User: The target is a lasso peptide biosynthesis B2 protein from Alphaproteobacteria, paired with a 92-residue minibinder.

Target sequence: MRKLRKIYWAFRRFWLLPVERKLMYAEAFVRLSSAWLLIRLVPFSAWRGLMGQPGPLPQSNAARDQDKAIASEIASLHFVVHRVFGTRFTCLMLALSARGMLKVRGIPSELVLGVKRKPDNSQTDKLGAHAWVRSGPIEIIGQEGSEDFTPVAVFGAY

Starting binder: SEEIAIVKLLADLIDEIEDSPEAFDAFMVLVSGAINLLNKEGVDLLDDIVDEIQKVEDDDDDDDNKKKKKKALKKAKKDLKKYAKKLRKAQQ

What is the site like?

Expert: It spans helices, strands and loops, with hydrophobic target residues such as F44, W47, M51, L113 and F155 alongside the charged R40, R48 and R117. The binder meets it mainly through helix 2, supported by helices 1 and 3. All structures and outcomes here are computed predictions, plausible but untested by experiment.

User: Binder L37, in helix 2, only grazes target V152. What does L37→E do?

Expert: It gives a predicted loss against the starting baseline. The design has no reliable pose, though a charge may be unwelcome so near a hydrophobic side chain.

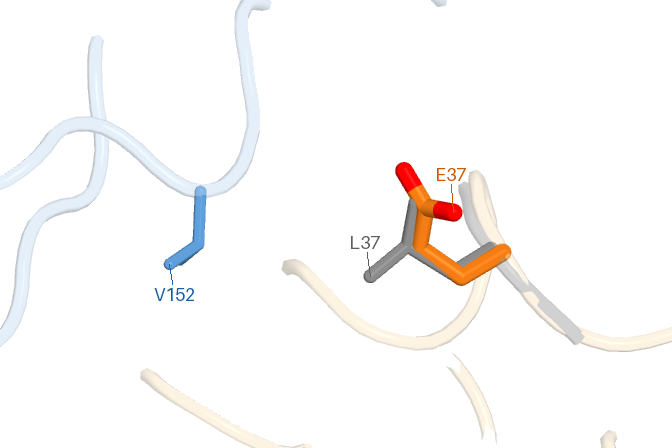
Binder L37→E beside target V152, with the old side chain gray, the new one orange and target residues blue. In every panel, a dashed line is a polar contact in that particular model; the discussion ignores those that don't recur across predictions.

User: Binder V29, in the same helix, rests against target L92, L113 and A129. How about V29→P?

Expert: The calculation disfavors it and leaves the binder's placement uncertain. Proline lacks the backbone NH needed for helical hydrogen bonding, so it probably distorts the main contact helix.

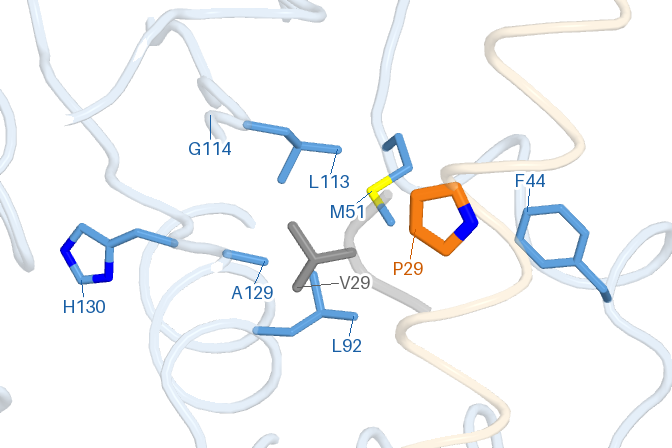
Binder V29→P laid onto the baseline pose, near target M51, L92, L113 and A129.

User: And F24→W, where the binder's helix 2 phenylalanine lies against target R40?

Expert: This is predicted to destabilize the complex. No dependable contacts emerge, but the larger indole ring may be hard to accommodate.

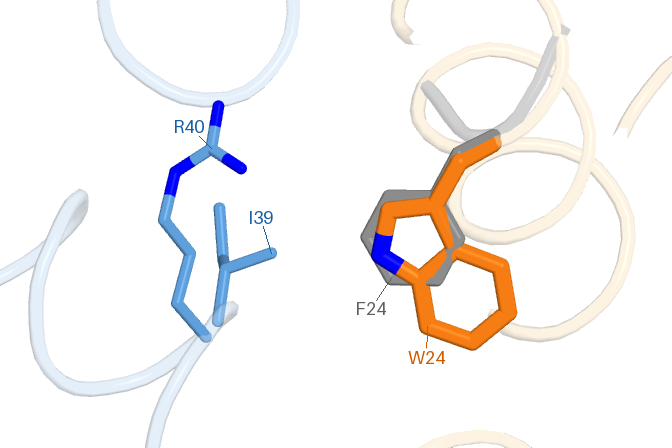
Binder F24→W with target I39 and R40.

User: In helix 3, binder D47 touches target S45 and forms a salt bridge with R48. What happens with D47→N?

Expert: The result is a predicted loss, without a trustworthy pose. Asparagine keeps roughly the same shape but drops the charge, which suggests that the salt bridge matters in this baseline.

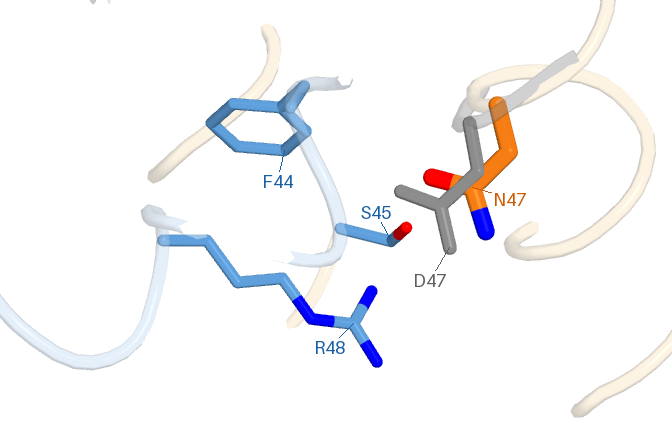
Binder D47→N with target F44, S45 and R48.

User: Binder Q54, also in helix 3, touches target R40 and hydrogen-bonds to the backbone of I39 and V42. What about Q54→E?

Expert: It is disfavored by the calculation, and its contacts are unresolved. Glutamine's amide can donate hydrogen bonds to backbone carbonyls while glutamate's carboxylate cannot, a likely source of the loss.

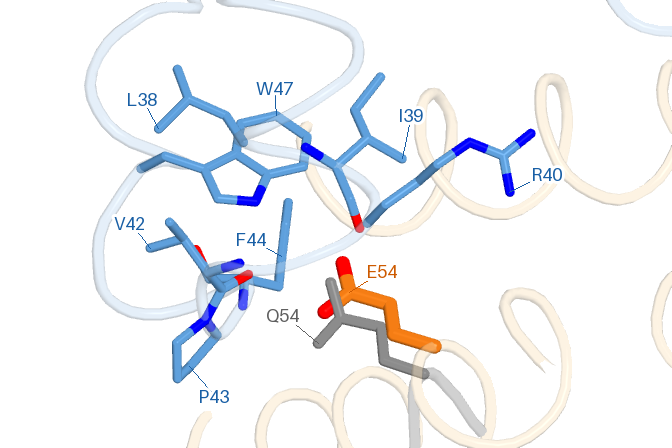
Binder Q54→E near target I39, R40, V42 and F44.

User: Binder V50 leans on target F44 from helix 3. How does V50→I fare?

Expert: Isoleucine is predicted to destabilize the complex. With no convincing pose to inspect, crowding by the extra carbon is only a possible explanation.

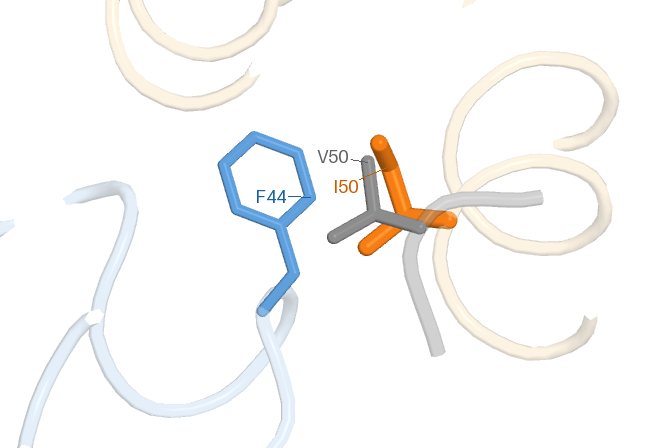
Binder V50→I beside target F44.

User: What if the binder valine against target L92, L113 and A129 changes by V29→A?

Expert: That brings a predicted gain and becomes the baseline. The pose shifts, and A29 meets target M51. Binder E16 reaches target L127, and binder D25 trades target R40 and T90 for contact with L92, including a hydrogen bond to its backbone. Binder F24 eases away from target R40. A small residue that suits a helix may let the binder settle differently without the distortion expected from proline.

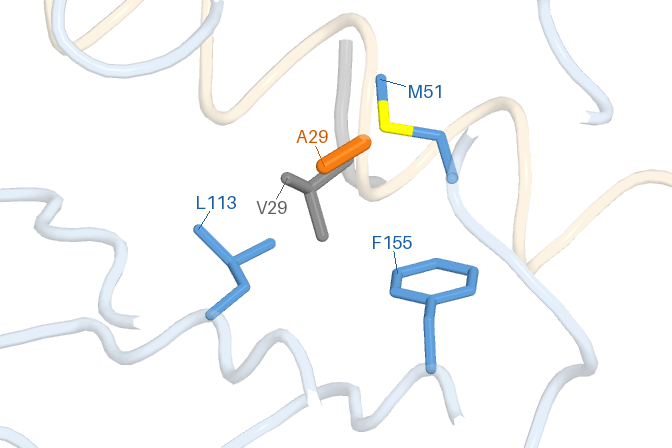
Binder V29→A, with the old binder laid onto the new pose, near target M51, L113 and F155.

User: Binder A23, in helix 2, just brushes target A129. What comes of A23→W?

Expert: A predicted loss, with no well-defined placement. Light contact need not mean spare room, and tryptophan may simply be too large here.

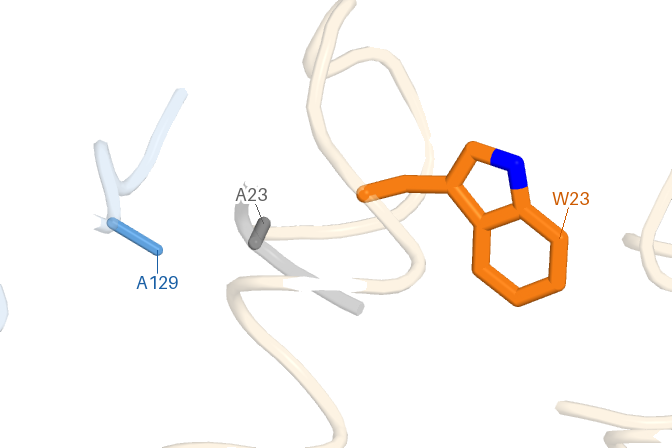
Binder A23→W beside target A129.

User: In this baseline, binder Q54 rests on target I39. What does Q54→E do now?

Expert: The calculation strongly disfavors it. The pose is again unreliable, but the result fits a cost for putting negative charge near the target's backbone carbonyls.

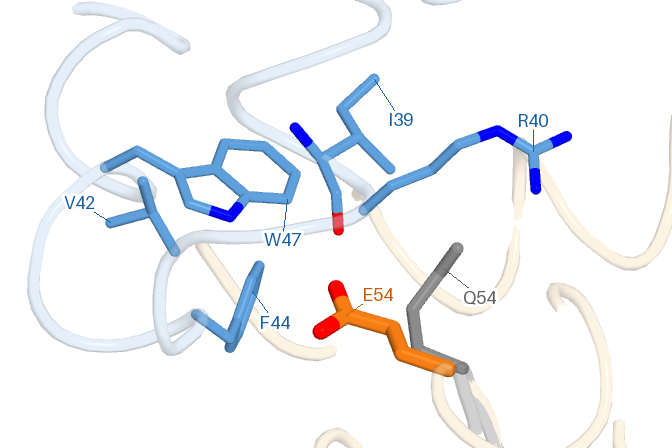
Binder Q54→E laid onto the baseline pose, near target I39, R40, V42 and F44.

User: Binder V50 still contacts target F44. How about V50→L?

Expert: The predicted loss is large, and the new contacts cannot be assigned. Both leucine and isoleucine fare worse than valine, suggesting that this spot suits its compact shape.

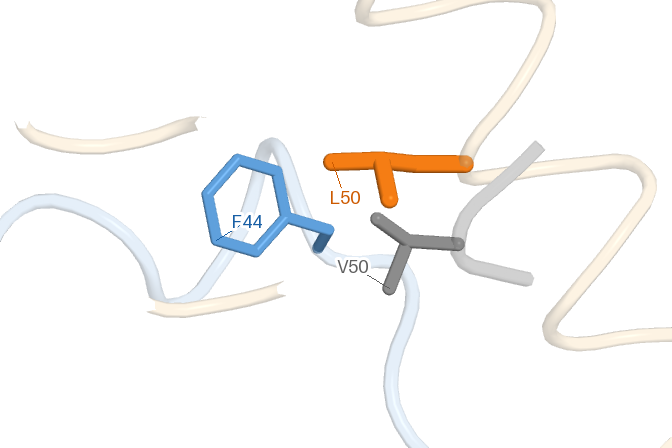
Binder V50→L beside target F44.

User: Binder G33, in helix 2, hardly reaches target F155. What is the effect of G33→Y?

Expert: It is predicted to stabilize the complex greatly, and joins A29 in the baseline. Y33 lies against target P54, A153 and F155, while binder N36 gains contact with P54. The ring probably covers a hydrophobic patch that glycine leaves open, and replacing flexible glycine may also steady the helix.

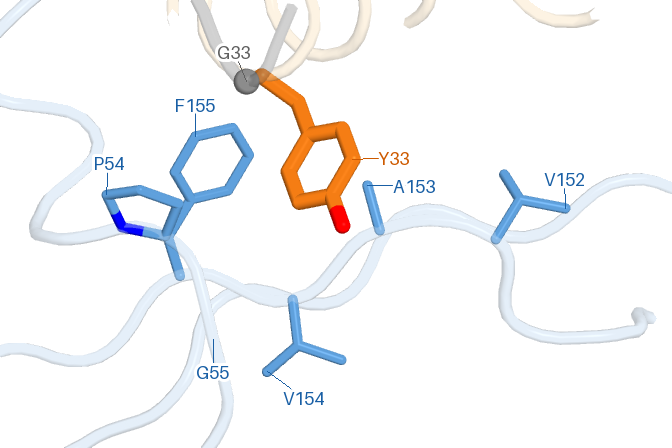
Binder G33→Y near target P54, A153 and F155.

User: Further along that helix, binder I35 touches target R48. What about I35→R?

Expert: The calculation favors it, so R35 is carried forward. It still lies against target R48, bringing like charges together, so the local contact does not explain the gain. Elsewhere, binder E22 picks up target T90 and C91, hydrogen-bonding to the C91 backbone. That may outweigh what disappears: binder D25's hydrogen bond to target L92, and the contacts of binder M28 and S32 with target L92 and F155, respectively.

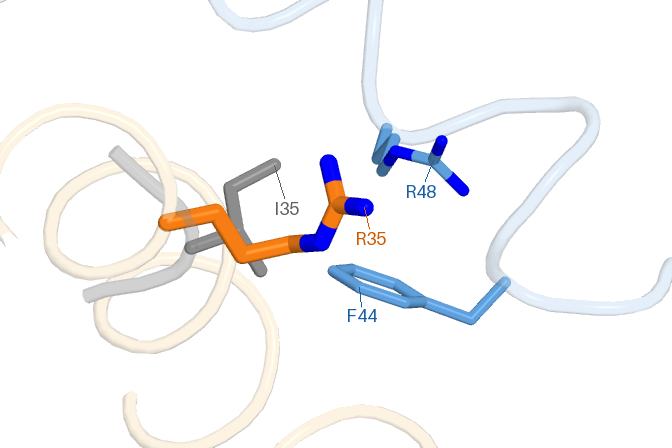
Binder I35→R with target F44 and R48.

User: Binder A5, in helix 1, makes no consistent contact with the target. How does A5→R fare?

Expert: It yields a predicted gain and enters the baseline. R5 has no lasting target contact either, and binder L9 loses touch with target V115. The contacts leave this gain unexplained.

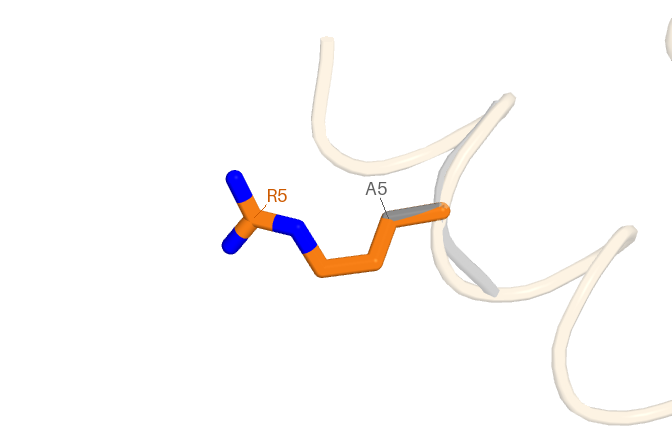
Binder A5→R, with no target residue close enough to draw.

User: Binder F24 now only skims target R40. What does F24→Y do?

Expert: The prediction is essentially unchanged, so the baseline keeps F24. Tyrosine skims R40 just as lightly. An added hydroxyl seems tolerable where tryptophan's bulk may not be, although those designs come from different baselines.

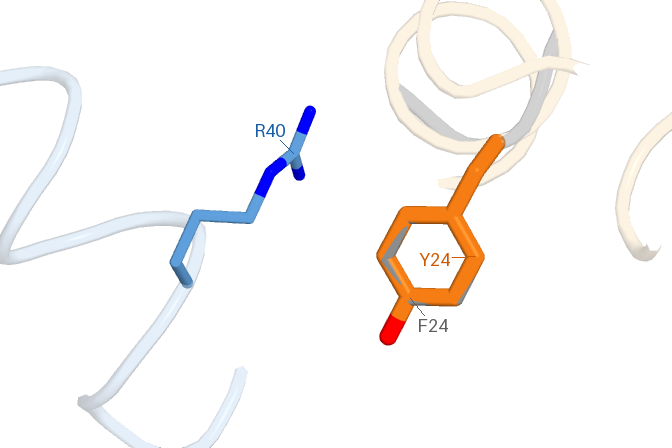
Binder F24→Y beside target R40.

User: Binder Q54 now sits against target P43 and F44 and hydrogen-bonds to the F44 backbone. What happens with Q54→S?

Expert: Serine is predicted to destabilize the complex. It makes no persistent target contact, and binder E16 loses its hydrogen bond to the backbone of target L127. Serine is probably too short; together with the glutamate designs, this suggests that both reach and a neutral amide matter.

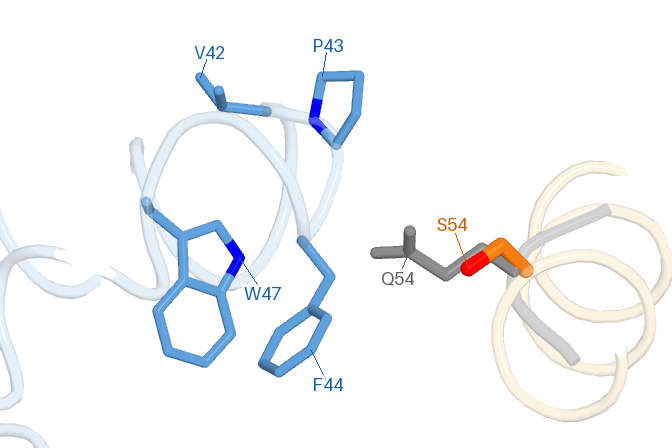
Binder Q54→S with target V42, P43, F44 and W47.

User: Binder R35 lies against the like-charged target R48. What about R35→I?

Expert: The reversal gives a large predicted loss, so R35 stays. I35 still touches target R48. Binder D25 regains its hydrogen bond to target L92, and binder D47 its contact with target S45 and salt bridge with R48, but binder E22 loses target T90 and C91. Those E22 contacts follow the favored design in both directions, so arginine may help indirectly through how helix 2 sits.

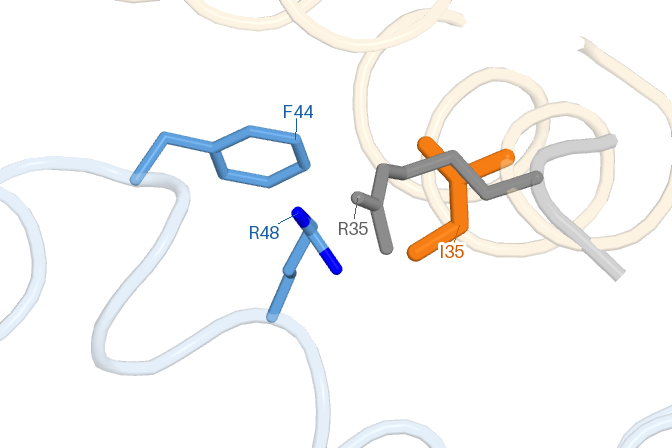
Binder R35→I with target F44 and R48.

User: Which design is best overall, and what does this target want from a binder?

Expert: The best is A5→R + V29→A + G33→Y + I35→R, a large predicted gain over the start, with a confidently modelled interface.

Final binder: SEEIRIVKLLADLIDEIEDSPEAFDAFMALVSYARNLLNKEGVDLLDDIVDEIQKVEDDDDDDDNKKKKKKALKKAKKDLKKYAKKLRKAQQ

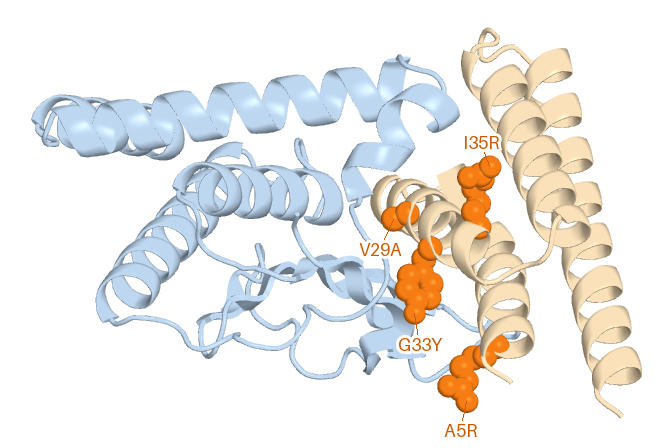
The whole final complex, with the target pale blue, the binder pale orange and side chains that differ from the start as orange spheres.

The predictions favor an interface centered on binder helix 2, with small alanine at 29 against target M51, L92 and L113, and aromatic tyrosine at 33 over target P54, A153 and F155. Binder M28, V31, S32 and compact V50 gather around target F44, whose backbone takes a hydrogen bond from glutamine at binder position 54.

Around that core, the favored design pairs binder D12 and D25 with target R117 and R40, while binder E16 and E22 hydrogen-bond to the target's backbone, though no change tests these four directly. Arginine is favored at binder positions 35 and 5, for less certain reasons.

The calculation disfavors binders with proline at 29, tryptophan at 23 or 24, isoleucine or leucine at 50, glutamate at 37 or 54, serine at 54 and, at least in the starting pose, asparagine at 47.